Antibody Fv designs against a DUF5615 domain-containing protein

The target is a DUF5615 domain-containing protein from Actinomycetes.

Target sequence: MSAERLLLDEMFSPQLAQALHDDGFDVRAVAGDPSLAAASDVDVATWAARDGRRVLTENVRDYVPLVSALEPPLRLLLTSSRRYPRSRRNPAPLLKALTDWLGAGVDRGPIEWLP

Starting heavy and light chains, each numbered sequentially: VH: EVKLHQSGAELVNPGASVKISCKAPGYTFTSINTEWVKQRPGHGLEWIGEIFPLFGVTNYNEKFKDKATFTADTSSNTAYMQLSSLTSDDSAVYYCAKKFARYWGQGTTVTVSS VL: DIELTQSPSSMYASLGERVTITCKASQDIDGDLNWFQQKPGKSPKTLIYHADNLLDGVPSRFSGSGSGQDYSLIISSLEFEDMGIYYCLQDDDLPYTFGGGTKLELK

Predicted structure:
Amino acid sequence: MSAERLLLDEMFSPQLAQALHDDGFDVRAVAGDPSLAAASDVDVATWAARDGRRVLTENVRDYVPLVSALEPPLRLLLTSSRRYPRSRRNPAPLLKALTDWLGAGVDRGPIEWLP
Amino acid sequence: EVKLHQSGAELVNPGASVKISCKAPGYTFTSINTEWVKQRPGHGLEWIGEIFPLFGVTNYNEKFKDKATFTADTSSNTAYMQLSSLTSDDSAVYYCAKKFARYWGQGTTVTVSS
Amino acid sequence: DIELTQSPSSMYASLGERVTITCKASQDIDGDLNWFQQKPGKSPKTLIYHADNLLDGVPSRFSGSGSGQDYSLIISSLEFEDMGIYYCLQDDDLPYTFGGGTKLELK
């Protein structure tokens, strides 16, 4: 099983990506990357697909249609702030969920929900 | 296997303070979190609290908020717990754990003299 | 605080036996339950995280299951080295809390 490589969309903090990276996961954040700071959702998705990265996003409306529209195909990890708050003052729920998800070695489809 | 190294056993007087260290191997900082746990015979395991160094966040169990203080030194890849105003009830083995309690230290025995 | 009730508090089992240890939470903890083993004089060793995920390096005879309030640790075929005390830990809501432990001894 290949390790998952993530790209956090612009709504997620760079500290989240840094914490996961420091623990040995291959995670990058749009928010922490000047080359992606003004990029559209299509540009972010295109870059992620070509770099072999699954995009973490809450933006189902804009990202899900891109899954089959891109070559290579886009892969998504979907979440919601109702389930996992994005607050930097309460990092544990989202950080734990991502650590658990990245650590599990299971088969994954092009669209997954953070459980 | 990741093994965390804790500072050695402490024999201290009532009213004193101690500072327990918890270091991950190598120079890589394990930055997700460090949690602290108290174990006494007949009292089971008690969660003291946790620190998320990159976020500047600490969470304390209310029972220990006036007893324990957490810090971290990212340059030395070390987390610390200070226990203050020690009494005989503080005599215990104290563990650190990292990455949501997946990796544990060897424990630090604190004995508060009578 | 969320209370975790482990059952049994102690048990004897034979080599090769299937062992089941349960942990019941006082409220729904949404799978946020971990299992760890502690042998005498040793530090804890985590076996299972988030109800059913086996930590790397843990033997495949260990498994976890459950949801909501009810969780189980299963040893499919007991080995000599599996003796010790098993604890559950919930990390759903602060403060995090432990079960009272289950002491597993060989017959």

All structures and effects on binding described here are computed predictions, and none has been measured.

The first design changes heavy phenylalanine 52 to asparagine, light aspartate 30 to alanine and light tyrosine 49 to histidine, and is predicted to impair binding severely. No reliable pose emerges. In the starting antibody, which remains the template for further substitutions, heavy Phe52 in CDR-H2 rests on target Pro91, Ala92 and Leu95, a nonpolar patch that probably suits asparagine poorly. Light Asp30 forms a salt bridge with target Arg83 and light Tyr49 lies against target Asp100, so the damage could come from several places.

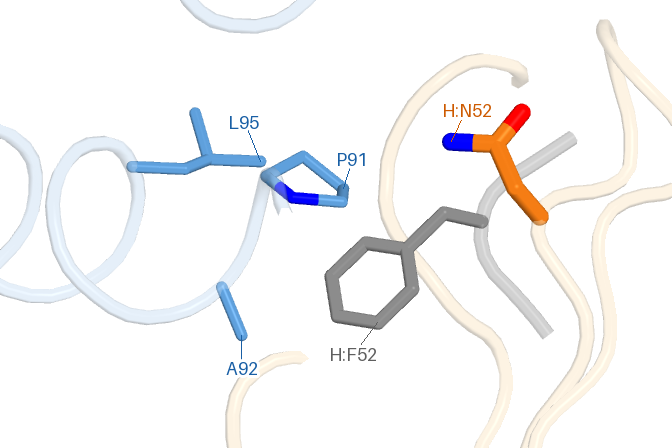
Heavy Phe52 to asparagine, laid onto the earlier pose near target Pro91, Ala92 and Leu95, with the old side chain gray, the new one orange and target residues blue. These views use one predicted model apiece and draw its polar contacts as dashes; the discussion ignores those that don't recur across predictions.

Changing heavy isoleucine 32 to leucine, heavy lysine 99 to arginine and light asparagine 53 to lysine is predicted to impair binding. Heavy Leu32 keeps target Asp23 and Leu95 but loses Ala19. Heavy Arg99 preserves the salt bridge to target Asp23 without lysine's packing against Phe25 and Thr99, which suggests that charge alone is not enough here. Light Lys53 finds no lasting partner, and the template is unchanged.

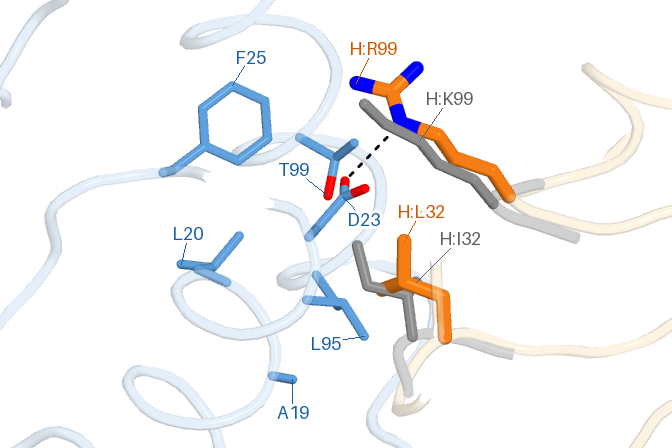
Heavy Ile32 to leucine and Lys99 to arginine, with target Ala19, Asp23, Phe25, Leu95 and Thr99.

A design with heavy serine 31 to proline, heavy phenylalanine 55 to tyrosine and light aspartate 30 to isoleucine is predicted to impair binding greatly. Proline has no hydroxyl to continue heavy Ser31's hydrogen bond to target Asp22, and isoleucine cannot pair with the charge of target Arg83. Heavy Tyr55 stays on target Gln15 and Pro91 but trades Arg88 for Leu95. None of these substitutions is kept.

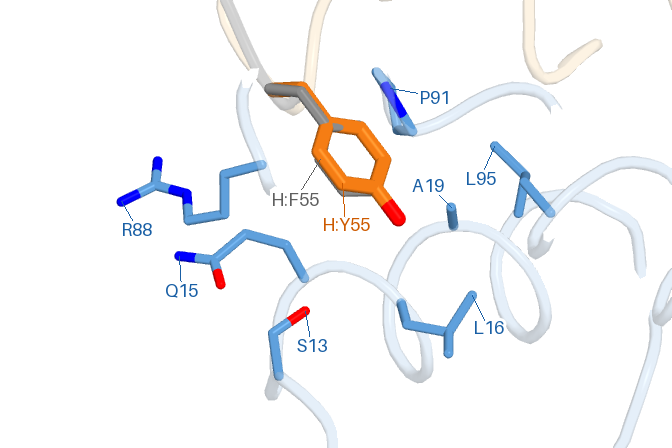
Heavy Phe55 to tyrosine, with target Gln15, Arg88, Pro91 and Leu95.

Predicted binding is impaired by heavy threonine 28 to glycine, light aspartate 30 to threonine and light aspartate 32 to tryptophan. The two CDR-L1 aspartates form salt bridges with target Arg83 and Lys96, and both bridges disappear. Light Trp32 lies against target Lys96 and Ala97, but this added surface may be a poor exchange for charge pairing. Heavy Gly28 only grazes target Asp22. The template stands.

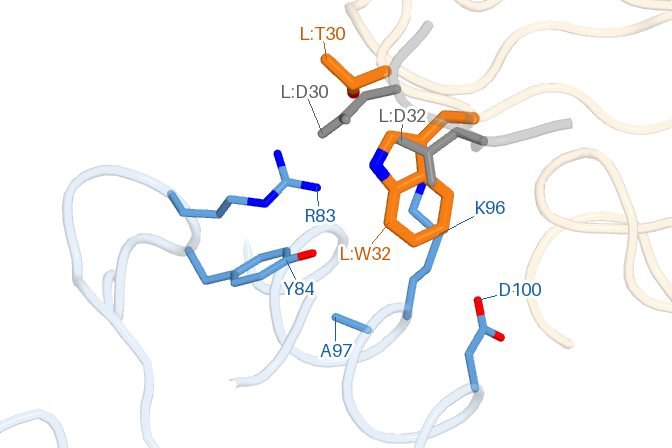
Light Asp32 to tryptophan and Asp30 to threonine, with target Arg83, Lys96 and Ala97.

Together, heavy serine 31 to histidine, heavy leucine 54 to serine and heavy phenylalanine 100 to leucine are predicted to impair binding sharply, and the design is set aside. It cannot be placed on the target with confidence. In the template, heavy Leu54 covers target Gln18 and Ala19, while heavy Phe100 in CDR-H3 spans Leu95, Lys96 and Thr99 on another helix. Smaller side chains plausibly leave both surfaces underpacked, and the hydrogen bond from heavy Ser31 is also at risk.

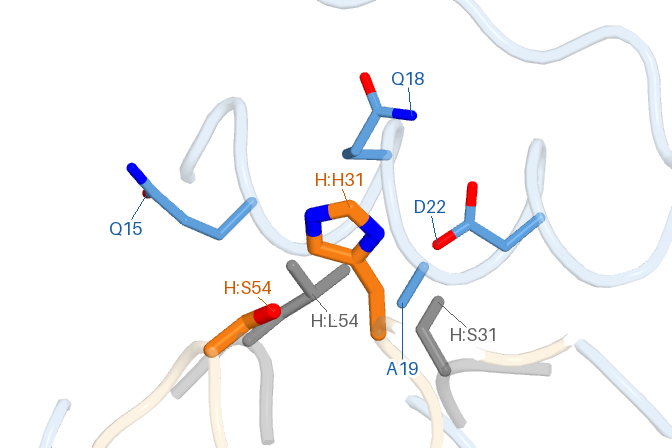
Heavy Ser31 to histidine and Leu54 to serine, with target Gln15, Gln18, Ala19 and Asp22.

The single substitution of light tyrosine 49 to phenylalanine is predicted to improve binding. This framework residue gives up its hydrogen bond to the backbone of target Gly103 and packs against that residue instead, while staying on Asp100. Nearby, light Asn53 settles against target Ala104, although heavy Lys99 loses its salt bridge to target Asp23. Removing the hydroxyl probably lets the ring sit more snugly at the end of the helix. This design becomes the template.

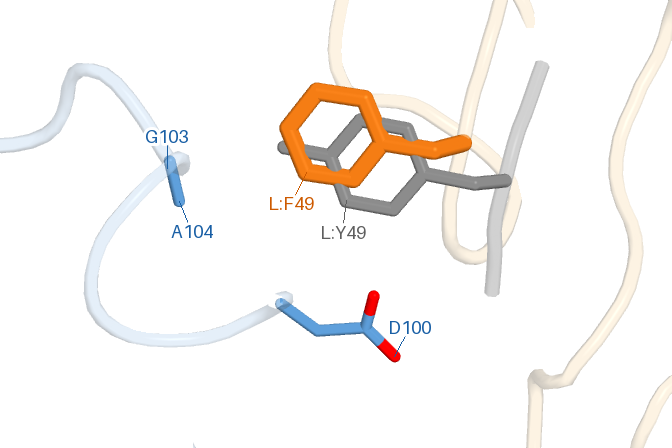
Light Tyr49 to phenylalanine, with target Asp100, Gly103 and Ala104.

Next come heavy phenylalanine 29 to tyrosine, heavy phenylalanine 55 to threonine and light asparagine 53 to tyrosine, which are predicted to impair binding greatly and are dropped. There is no dependable pose to inspect. Threonine is probably too small to replace heavy Phe55 across target Gln15, Arg88, Pro91 and Leu95. The two tyrosines could also disturb existing contacts, the heavy one at target Asp23 and the light one at Ala104.

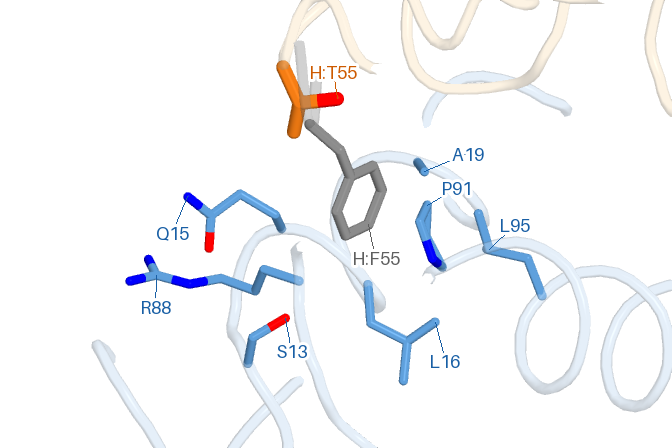
Heavy Phe55 to threonine, laid onto the earlier pose near target Gln15, Arg88, Pro91 and Leu95.

With heavy phenylalanine 29 to glycine, heavy lysine 99 to leucine and light leucine 33 to isoleucine, predicted binding improves. Heavy Leu99 packs against target Asp23 and Thr99, so a positive charge appears dispensable there. Heavy Gly29 makes only glancing contact, but heavy Thr30 and Ser31 now form backbone-to-backbone hydrogen bonds with target Asp22, perhaps because CDR-H1 can settle differently. Light Ile33 stays off the target, while light Asp56 gains a hydrogen bond to the backbone of target Met1. The credit cannot be divided, and all three substitutions enter the template.

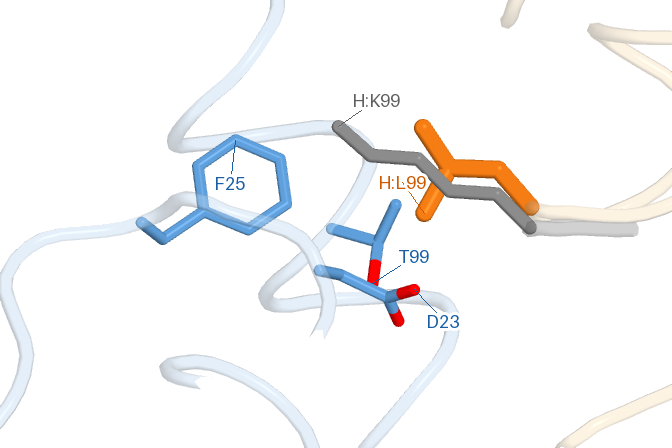
Heavy Lys99 to leucine, with target Asp23, Phe25 and Thr99.

Substituting heavy glycine 29 to tyrosine, heavy phenylalanine 100 to leucine and light asparagine 53 to aspartate is predicted to impair binding severely. The pose is unresolved, and the template stays. Leucine at heavy 100 may again lack the breadth to cover target Leu95, Lys96 and Thr99. The design also adds bulk to CDR-H1 and a charge beside target Ala104, so the cause remains open.

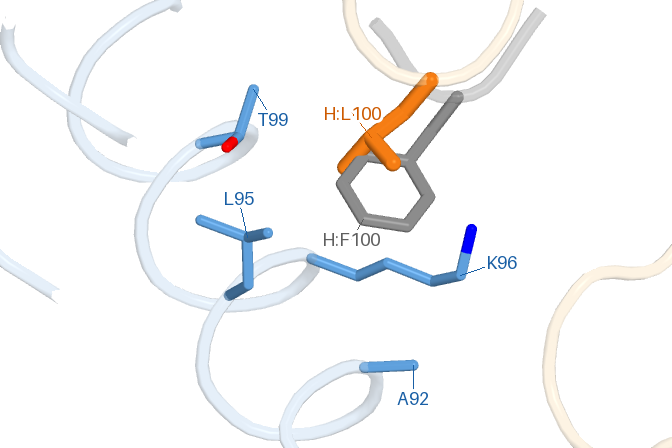
Heavy Phe100 to leucine, with target Ala92, Leu95, Lys96 and Thr99.

On its own, heavy arginine 102 to leucine is predicted to impair binding. The CDR-H3 arginine forms a salt bridge with target Asp100, lies along Thr99 and donates a hydrogen bond to that residue's backbone. Leucine retains none of this. The position evidently benefits from a long, positively charged side chain, and arginine is kept.

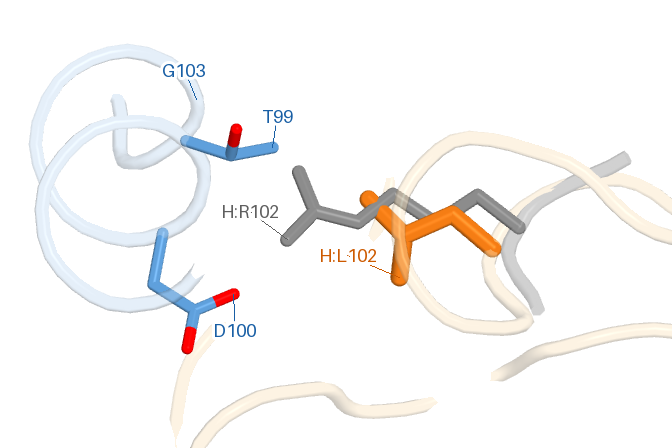
Heavy Arg102 to leucine, with target Thr99, Asp100 and Gly103.

Heavy leucine 54 to valine, light aspartate 56 to histidine and light tyrosine 96 to phenylalanine make a design that is predicted to impair binding. The shorter heavy Val54 holds target Ala19 but exchanges Gln18 for Gln15. Light His56 drops the hydrogen bond to target Met1, and light Phe96 loses a faint contact with target Ala92. The backbone bond from heavy Thr30 to target Asp22 also goes. These losses may add up, and the template is retained.

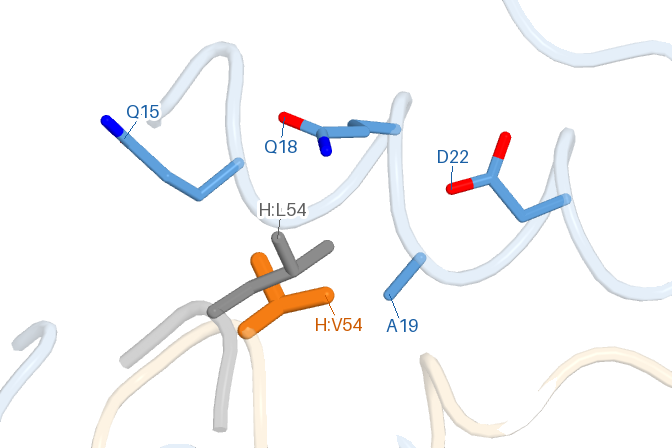
Heavy Leu54 to valine, with target Gln15, Gln18, Ala19 and Asp22.

The combination of heavy glutamate 50 to threonine, heavy asparagine 59 to leucine and light phenylalanine 49 to asparagine is predicted to impair binding greatly. Light Asn49 hydrogen bonds to target Asp100 but gives up the ring's packing across Asp100, Gly103 and Ala104. Heavy Thr50 is out of contact, and heavy Leu59 reaches target Asn90. New polar contacts appear at target Arg83 and Lys96, but they seem not to offset the lost packing and the loss of CDR-H1's backbone bonds to Asp22. Nothing carries forward.

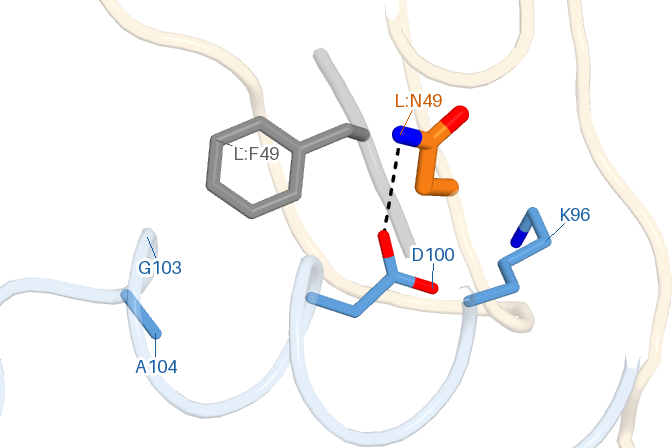
Light Phe49 to asparagine, with target Lys96, Asp100, Gly103 and Ala104.

A large impairment of binding is predicted for heavy threonine 28 to arginine, heavy phenylalanine 55 to histidine and heavy phenylalanine 100 to leucine. No trustworthy pose is found, and the template holds. Heavy Thr28 only brushes target Asp22, so the two well-packed phenylalanines are likelier sources. Histidine is smaller and more polar than heavy Phe55, which here touches target Gln15, Leu16, Arg88 and Pro91.

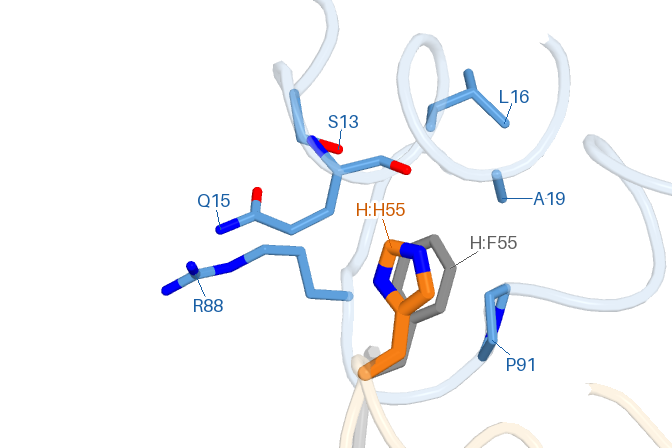
Heavy Phe55 to histidine, laid onto the earlier pose near target Gln15, Leu16, Arg88 and Pro91.

Changing heavy leucine 54 to phenylalanine, light aspartate 30 to methionine and light phenylalanine 49 to leucine is predicted to impair binding severely. The pose is uncertain, and the design is discarded. All three new side chains are hydrophobic, but a ring may crowd target Gln18 and Ala19, methionine cannot form the salt bridge to Arg83, and leucine offers no flat face to Asp100 and Gly103.

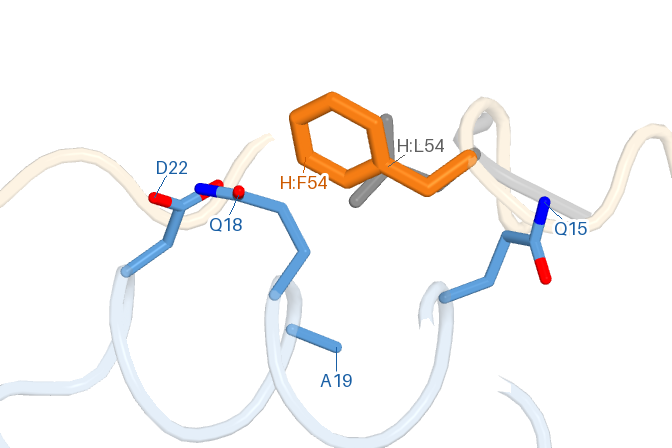
Heavy Leu54 to phenylalanine, with target Gln15, Gln18, Ala19 and Asp22.

Light leucine 55 to methionine is predicted to leave binding essentially unchanged. Neither side chain makes lasting contact from this CDR-L2 position. Neighboring light Asp56 loses its hydrogen bond to target Met1, which suggests that this bond matters little. The template keeps leucine.

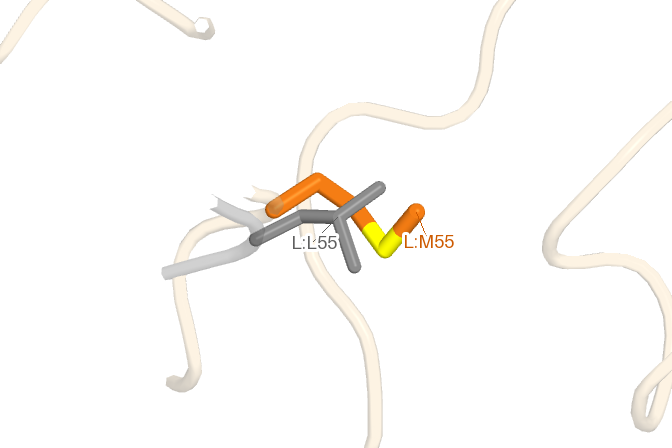
Light Leu55 to methionine, with no target residue near enough to be drawn.

Combining heavy glycine 29 to phenylalanine, heavy leucine 54 to threonine and light phenylalanine 49 to tyrosine is predicted to impair binding greatly. The antibody shifts on the target, and CDR-H1 loses hydrogen bonds to target Asp22 and Asp23, which heavy Phe29 only skims. Heavy Thr54 keeps target Ala19 but loses Gln18. Light Tyr49 bonds to the backbone of target Gly103 and Ala104 in place of packing on them, reversing an earlier favorable substitution. The template is unaltered.

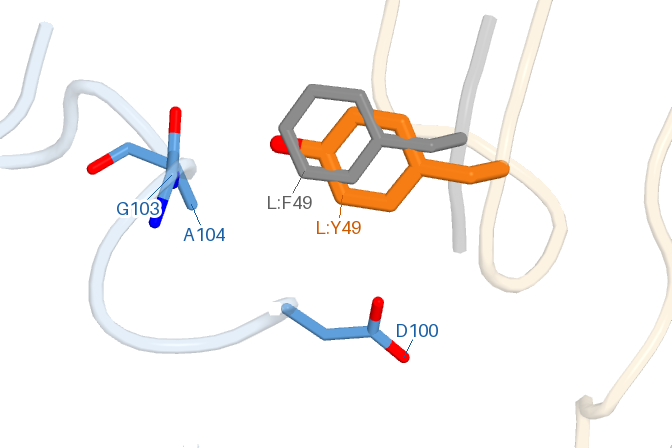
Light Phe49 to tyrosine, with target Asp100, Gly103 and Ala104.

Heavy glycine 29 to phenylalanine, this time with light leucine 94 to alanine and light tyrosine 96 to tryptophan, is predicted to improve binding. Heavy Phe29 packs against target Asp23. Heavy Thr30 adds a hydrogen bond to the backbone of target Asp22, while heavy Ser31 trades its backbone bond there for packing on Ala19. Neither CDR-L3 substitution makes steady contact, so the contacts do not explain any part they play. Heavy Phe29 is evidently tolerated, which points to its companions in the previous design as the likelier problem. All three substitutions are kept.

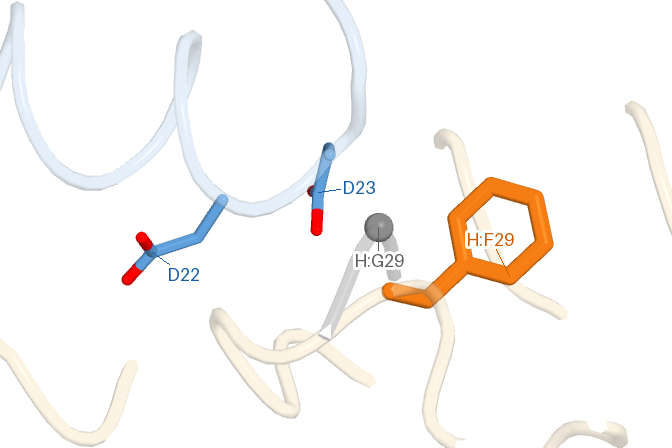
Heavy Gly29 to phenylalanine, with the old binder laid onto the new pose near target Asp22 and Asp23.

This design is the best overall, with a confidently modelled interface and predicted binding far better than at the start. It differs from the starting antibody by heavy Leu99 and light Ile33, Phe49, Ala94 and Trp96.

Final sequences: VH: EVKLHQSGAELVNPGASVKISCKAPGYTFTSINTEWVKQRPGHGLEWIGEIFPLFGVTNYNEKFKDKATFTADTSSNTAYMQLSSLTSDDSAVYYCAKLFARYWGQGTTVTVSS VL: DIELTQSPSSMYASLGERVTITCKASQDIDGDINWFQQKPGKSPKTLIFHADNLLDGVPSRFSGSGSGQDYSLIISSLEFEDMGIYYCLQDDDAPWTFGGGTKLELK

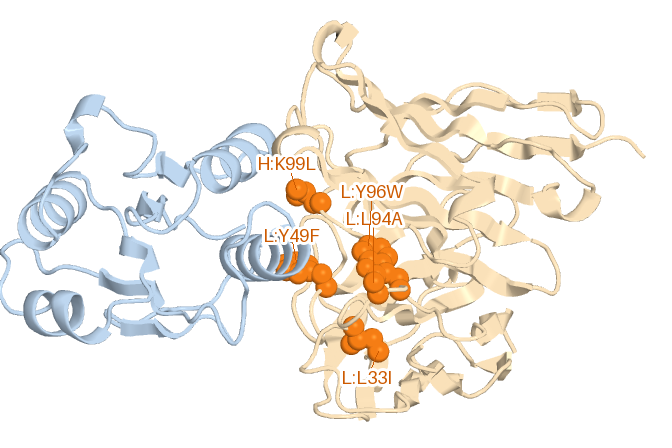
The final complex, with the target pale blue, the binder pale orange and side chains that differ from the start as orange spheres.

The predictions favor a hydrophobic heavy-chain core: Phe52, Phe55 and Val57 around target Pro91, Leu54 on target Gln18 and Ala19, and Phe100 across target Leu95, Lys96 and Thr99. Heavy 99 can be an uncharged leucine, while heavy Thr30 and Ser31 supply hydrogen bonds to target Asp22 and Asp23. Around this core they favor matched charges, with heavy Arg102 facing target Asp100, light Asp30 facing Arg83, and light Asp32 and Asp91 facing Lys96. At light 49, phenylalanine is preferred to tyrosine.

The predictions argue against removing those charges, shrinking the aromatic rings or making them more polar, and replacing heavy Leu54 with either a smaller or a bulkier residue. Only light Phe49 and heavy Arg102 are supported by single substitutions, so the other preferences are inferred from contacts and from designs with several changes.